Client: The target is a DUF3194 domain-containing protein from unclassified Candidatus Bathyarchaeota: MGRPSVPVSSMTYEAIEELCERAEEAARRYILARVPRRSITDLTITVDAEETEDGDLNVNVDVEVKLSPTMRNFDVEGLVNEAVEASFKAVEDYLGKT

The starting nanobody, numbered sequentially like the target, is: QVQLVESGGGLVQAGGSLRLSCAASRRTSSFKEAAWFRQAPGKEREFVAKITWSGGSTTYGDSVKGRFTISRDNAEYLVYLQMDSLKPEDTAVYYCAAGEYFTIGVSASGYPYWGQGTQVTVSS

Backbone model:
């Protein structure tokens, strides 16, 4: 009694793919809502997900943003961290709705 | 190489409070999550709480929800576990862990970095 409950111990390939797509979209939307698109010189979002042997799901989200020189004082690290959090929130929401 | 060091453990009466701290030996931007686990004698390691490194999301084990609070200090590389309304069954060695992934689940296997633990003893 009291053993942890794991909601995703055997996800389908399609479900994992959709989860990663939703995480990527969430990070992208977060960034585009907060900086002008024309100021973005590079935006790379990589999402990977993998089930562990214990039935957990590990999600890696990497976001790289480069902005034009006119925004050199902008807190890019903060933007990236918040976008990564938005992507993880989307993962949690997806798993809570399915 | 990064090491985690816990502090703040001790002996406390039931109903009391303790605050645990976990410090990383050096700065790293690769951590995505920090967590607390605990292990009582003769029992398996139990998930207590986890927090995303930026502080935006927290998750708690059912046995501690409402009594424990995990937090981070934005200016320091510190993670805290505030433990209120302590019970004898909270007696355990508490371990800080950190990982480079967001993990859905409560398994310890997702965390490559661990502290050596701090003892918490709750007397009746």
């Amino acid at each position: 009694m009291g053993r942890p409950s794991v909601p995703v111990s055997s996800m389908t390939y399609e479900a994992i793919e959709e989860l990663c797509e939703r995480a990527e979209e969430a990070a992208r939307r977060y960034i585009l809502a907060r900086v002008p698109r024309r100021s973005i010189t590079d935006l790379t979002i990589t999402v990977d997900a993998e089930e562990t042997e214990d039935g957990d799901l590990n999600v890696n989200v990497d976001v790289e943003v480069k902005l034009s020189p006119t925004m050199r004082n902008f807190d890019v690290e903060g933007l990236v961290n918040e976008a990564v959090e938005a992507s993880f929130k989307a993962v949690e929401d997806y798993l809570g709705k399915t | 190489q990064v090491q985690l060091v816990e502090s703040g453990g001790g002996l406390v009466q039931a109903g009391g409070s303790l605050r645990l701290s976990c410090a990383a030996s050096r700065r790293t931007s690769s951590f995505k999550e920090a967590a607390w686990f605990r292990q009582a004698p003769g029992k398996e390691r139990e998930f207590v709480a986890k927090i995303t490194w930026s502080g935006g999301s927290t998750t708690y084990g059912d046995s501690v929800k409402g009594r424990f609070t995990i937090s981070r200090d934005n200016a320091e590389y510190l993670v805290y576990l505030q433990m209120d309304s302590l019970k004898p069954e909270d007696t355990a060695v508490y371990y800080c862990a950190a990982g480079e992934y967001f993990t859905i689940g409560v398994s310890a296997s997702g965390y490559p970095y661990w502290g050596q633990g701090t003892q918490v003893t709750v007397s009746s």

Consultant: Every structure and outcome here is a computed prediction, with nothing measured in a laboratory.

Client: What happens with E33->F, F102->W and I104->E in the binder?

Consultant: E33, in CDR1, only grazes target F88. In CDR3, F102 and I104 pair their backbones with target strand residues V59 and L57. F102 also packs against target V61, V84 and F88, and I104 against L57, F88, V91 and L95. Predicted affinity is far lower, and no reliable pose emerges. Burying a charge at 104 is a plausible cause, though the mutations cannot be separated.

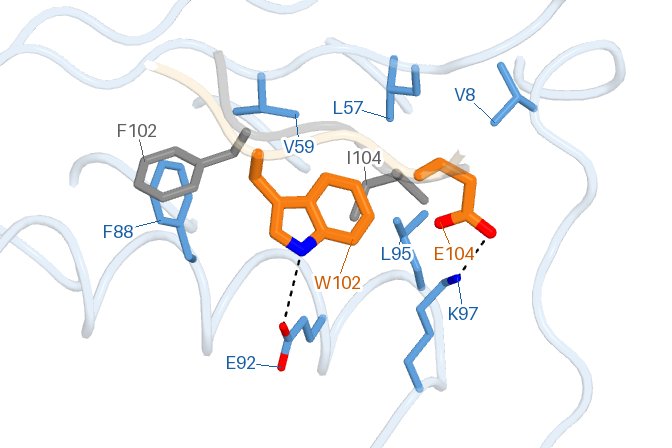
F102->W and I104->E near target L57, V59, F88 and L95, with old side chains gray, new ones orange and target residues blue. Here and below, any dashes link polar atoms that lie close in one sampled model; the text goes by what most predictions agree on, which may be fewer bonds.

Client: What about S107->R alone?

Consultant: This CDR3 serine hydrogen-bonds to target D54 and, through its backbone, to D56. The modelled interface deteriorates, leaving the pose uncertain. Arginine looks suited to two aspartates, but its length may fit poorly here.

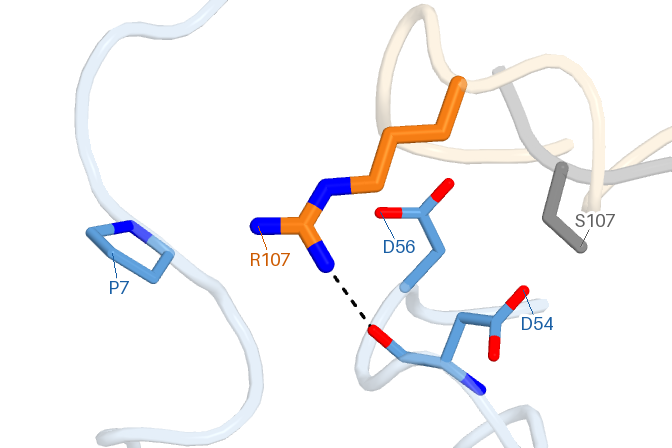
S107->R near target D54 and D56.

Client: And T52->I, F102->R and G105->Y?

Consultant: Binder T52, in CDR2, hydrogen-bonds to target E85 and rests on F88. F102 sits in its hydrophobic patch, and G105 brushes target D56. This is a poorer predicted binder, without a dependable pose. Losing the threonine hydroxyl, burying arginine or enlarging the glycine could each contribute.

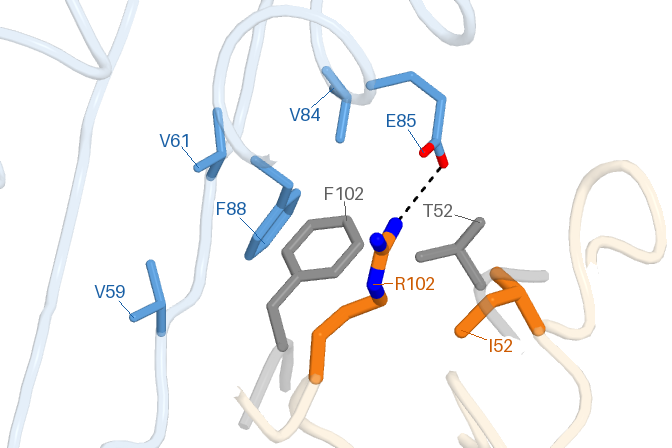
T52->I and F102->R near target V59, V84, E85 and F88.

Client: How does S107->A fare?

Consultant: It removes the hydroxyl from the serine bonded to target D54. Predicted affinity is lower, with no trustworthy pose, which suggests that a polar group matters here.

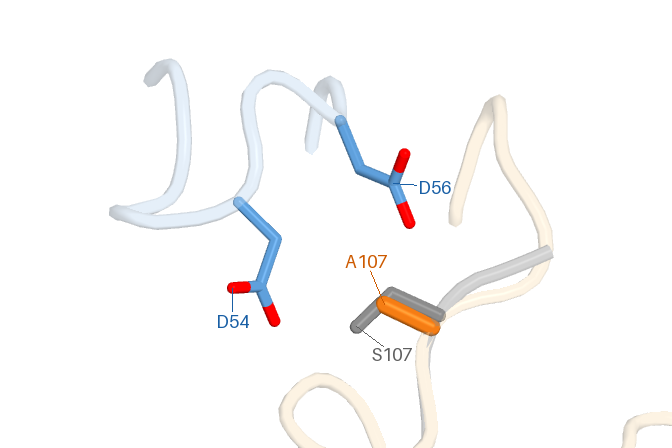
S107->A near target D54 and D56.

Client: What does S109->L do?

Consultant: S109, further along CDR3, also hydrogen-bonds to target D54. The modelled interface deteriorates and the pose is unresolved. Leucine cannot make that bond and probably suits an acidic loop poorly.

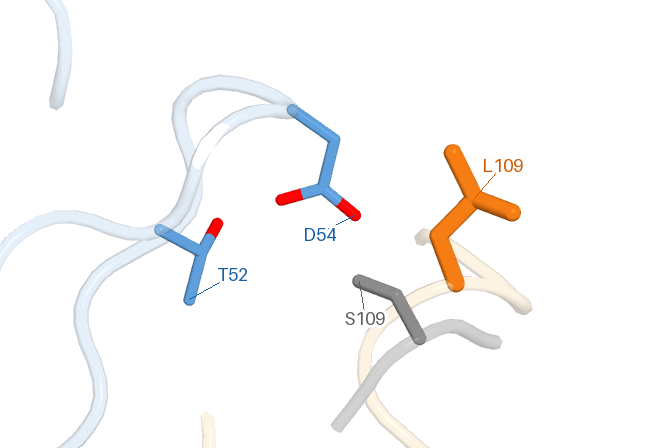
S109->L near target T52 and D54.

Client: What about T59->R, E100->I and S107->H?

Consultant: Binder T59, in CDR2, has no stable contact, E100 in CDR3 skims target N60, and S107 meets target D54 and D56. This variant is a better predicted binder and becomes the incumbent. R59 forms a salt bridge with target E92, while I100 makes no lasting contact. H107 packs against both aspartates and hydrogen-bonds to D56, and the backbone of binder G55 gains a bond to target E85. This comparison cannot apportion the credit.

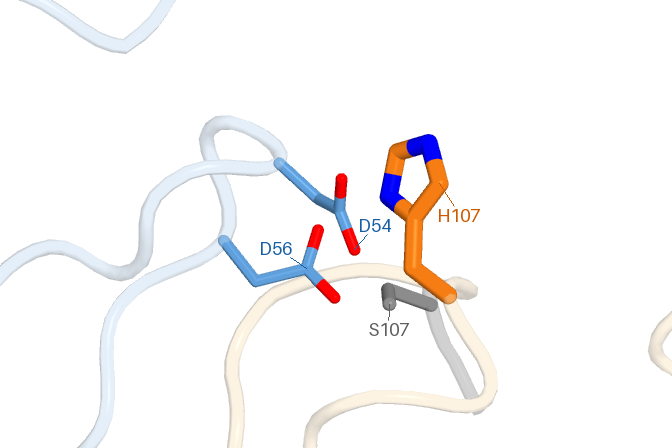
S107->H near target D54 and D56.

Client: On that incumbent, how do S54->E, G55->T and S109->D behave?

Consultant: Binder S54 and G55, in CDR2, both hydrogen-bond to target E85, and S109 to target D54. Predicted affinity is much lower, with no convincing pose. Two new carboxylates would face acidic partners, so repulsion is a reasonable guess.

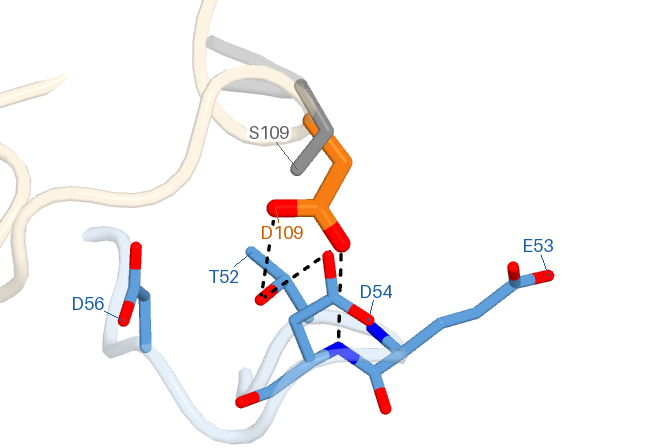
S109->D near target E53, D54 and D56.

Client: And S54->I, F102->G and G105->V?

Consultant: S54 touches target N81 and E85, F102 covers target V61, V84 and F88, and G105 lies by target D56. The modelled interface deteriorates sharply, and placement is unreliable. The variant gives up a hydroxyl and an aromatic ring while adding bulk at 105, any of which might be responsible.

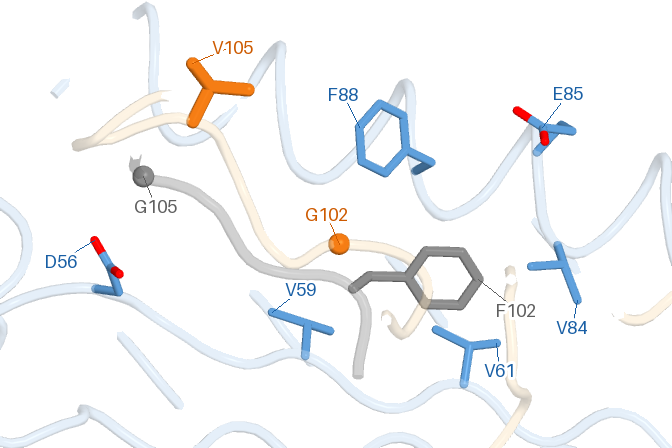
F102->G and G105->V near target D56, V61, V84 and F88.

Client: What about Y101->D?

Consultant: This CDR3 tyrosine lies along target strand residues N58, V59 and N60. The variant is a far better predicted binder and takes over as incumbent. D101 keeps that packing and adds a hydrogen bond to N60, so a short acceptor seems to suit the asparagine amides better than a large ring. Elsewhere, binder K32, S57 and S109 gain contacts with target V84, F88 and T52 respectively, while binder T103 leaves target D56.

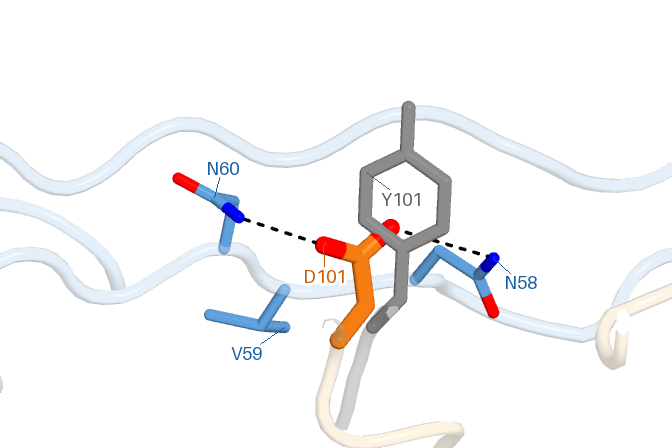
Y101->D near target N58, V59 and N60.

Client: What happens with H107->S, which restores the starting residue?

Consultant: H107 packs against target D54 and D56 and hydrogen-bonds to D56. Predicted affinity is far lower, so histidine stays. Serine keeps the D56 bonds but loses the packing there, and binder S54, S57 and D101 each shed packing too. This isolates the value of histidine, whose compact polar ring may seat the loop better than serine, alanine or arginine.

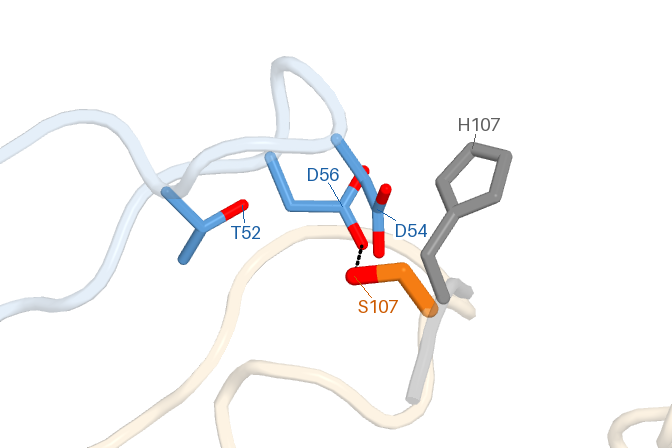
H107->S near target T52, D54 and D56.

Client: And I104->F?

Consultant: In the incumbent, I104 pairs its backbone with target L57 and packs on L57, V91, L95 and K97. The modelled interface improves, making this the new incumbent. F104 keeps the pairing and now contacts target V59, F88, V91, E92 and L95, while binder I100 gains a backbone bond to target N60. The ring probably fills the hydrophobic space between strand and helix more fully.

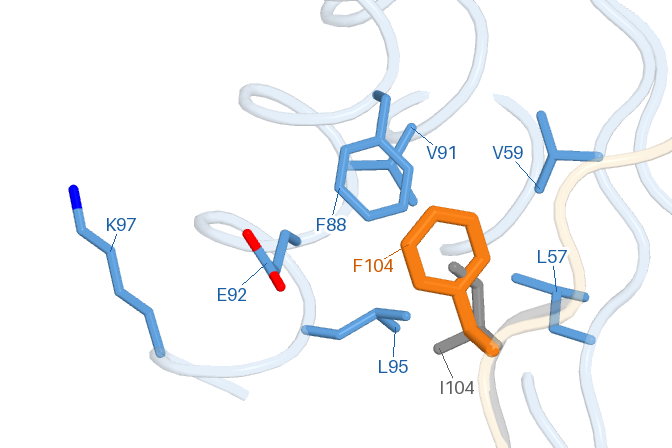
I104->F near target L57, V59, F88, V91 and L95.

Client: How does G105->L fare?

Consultant: G105 makes only glancing contact with target D56. The result is a much poorer predicted binder. Leucine reaches target V8 and S9, and some packing appears nearby, but binder S57 loses its hydrogen bond to target K89, and binder D101 and G110 lose theirs to N58. A side chain here may shift the loop.

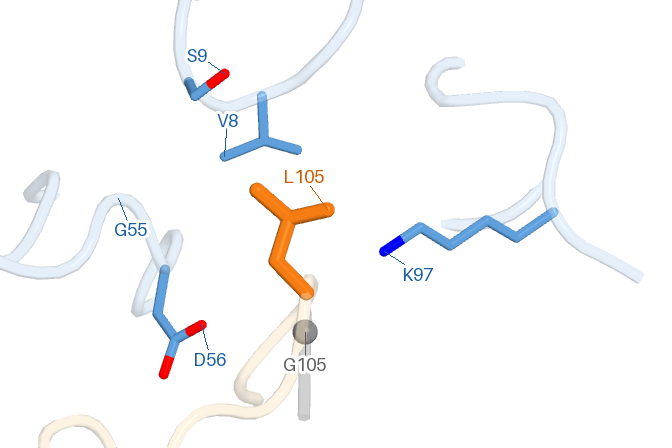
G105->L near target V8, S9 and D56.

Client: What about G55->L, S109->R and G110->Y?

Consultant: Binder G55 and G110 make backbone hydrogen bonds to target E85 and N58 respectively, and S109 bonds to target T52 and D54. The modelled interface deteriorates greatly, with no credible pose. Three small residues become large, so crowding is plausible.

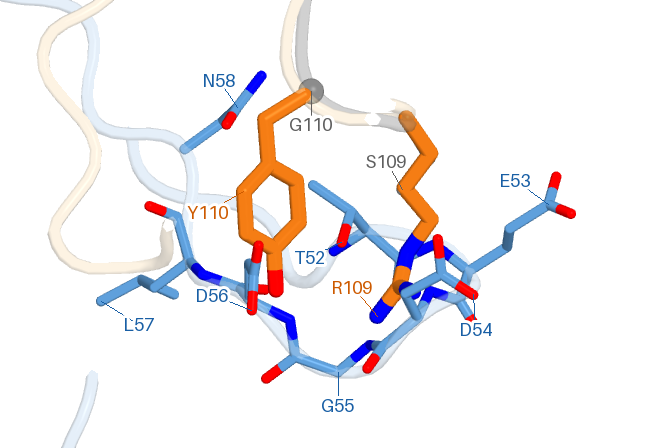
S109->R and G110->Y, laid onto the incumbent's pose, near target T52, D54 and N58.

Client: And G55->S, F102->L and G110->R?

Consultant: These replace the same two binder glycines and the ring against target V61, V84 and F88. Predicted affinity is much lower, and the pose is uncertain. Leucine may underfill the patch, or the glycine sites may lack room.

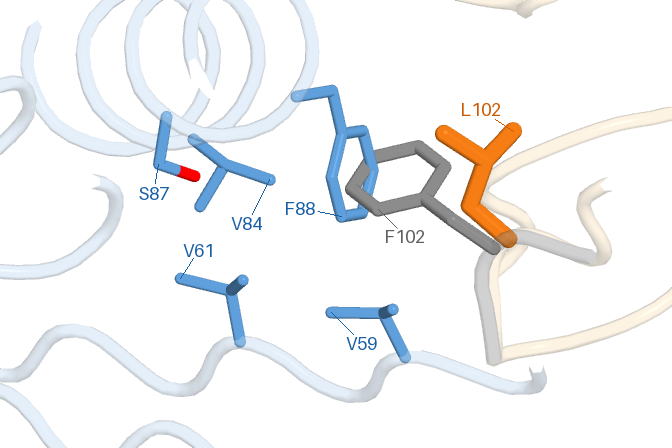
F102->L near target V59, V61, V84 and F88.

Client: What do G55->A, D101->G and F104->P do?

Consultant: Binder G55 bonds to target E85, D101 bonds to target N58 and N60, and F104 pairs with target L57 while packing against the helix. This is a far poorer predicted binder that finds no reliable pose. Proline lacks the backbone NH used in strand pairing, and glycine removes the carboxylate, though neither effect is isolated.

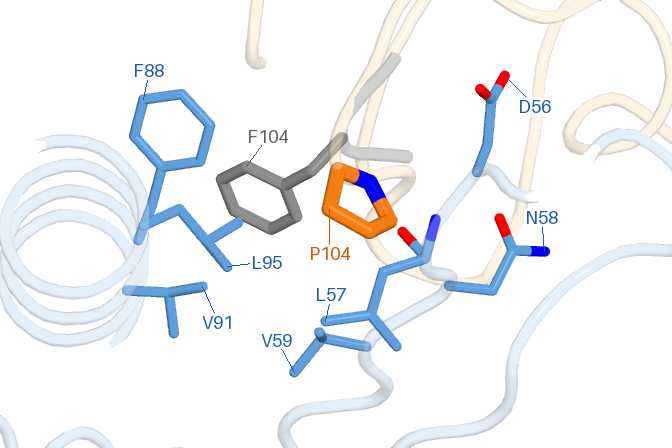
F104->P, laid onto the incumbent's pose, near target L57, V59, F88 and L95.

Client: What about G105->K?

Consultant: The glycine just brushes target D56. The modelled interface deteriorates markedly. Lysine packs on D56 without forming a salt bridge, and binder S57, D101 and S109 lose hydrogen bonds to target K89, N58 and T52 respectively. As with leucine, the loop seems to need glycine's small size or backbone freedom.

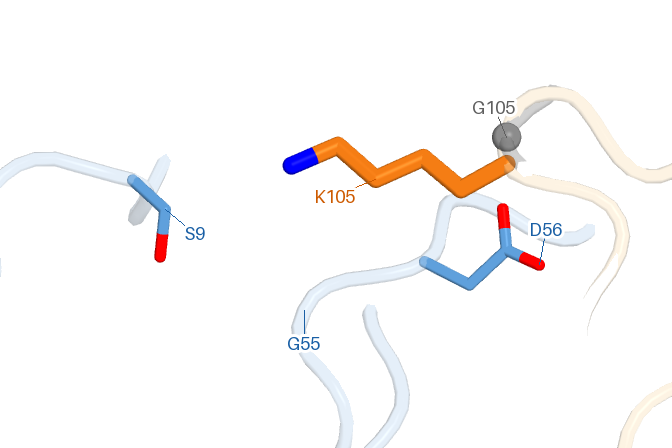
G105->K near target S9 and D56.

Client: Which design comes out best?

Consultant: The incumbent carrying T59->R, E100->I, Y101->D, I104->F and S107->H. It is a far better predicted binder than the start, with a confidently modelled interface: QVQLVESGGGLVQAGGSLRLSCAASRRTSSFKEAAWFRQAPGKEREFVAKITWSGGSTRYGDSVKGRFTISRDNAEYLVYLQMDSLKPEDTAVYYCAAGIDFTFGVHASGYPYWGQGTQVTVSS

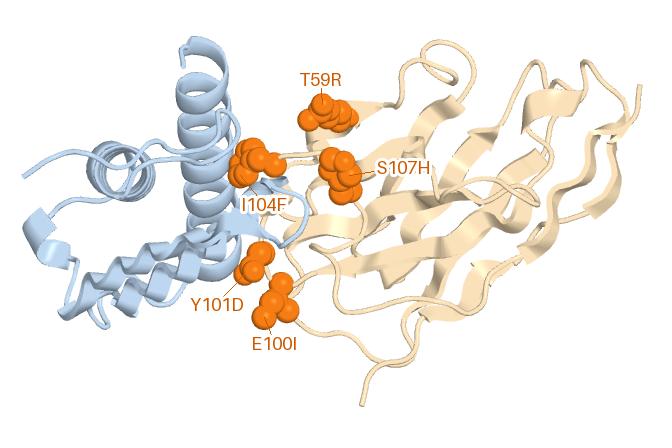
The whole final complex, with the target pale blue, the binder pale orange and side chains that differ from the start as orange spheres.

Client: What does this target want from a binder?

Consultant: The predictions favor a CDR3 that pairs with the target strand at L57 and V59, with phenylalanines at binder 102 and 104 covering the hydrophobic surface around target V84, F88, V91 and L95. Only 104 has a single mutation supporting that choice. They also favor aspartate at 101 against target N58 and N60, histidine at 107 against target D54 and D56, and serine at 109.

In CDR2, small polar residues at binder 52, 54 and 57 and glycine at 55 hydrogen-bond to target E85, though none is tested alone. The value of binder R59 and I100 is unresolved, and the R59 salt bridge is absent from the final model.

The predictions disfavor replacing binder G105, and adding arginine or lysine merely because an aspartate is near. On the weaker evidence of combined mutations, they also argue against charges in the hydrophobic patch, acids facing target E85 or D54, proline in the paired strand, and side chains at binder 55 or 110.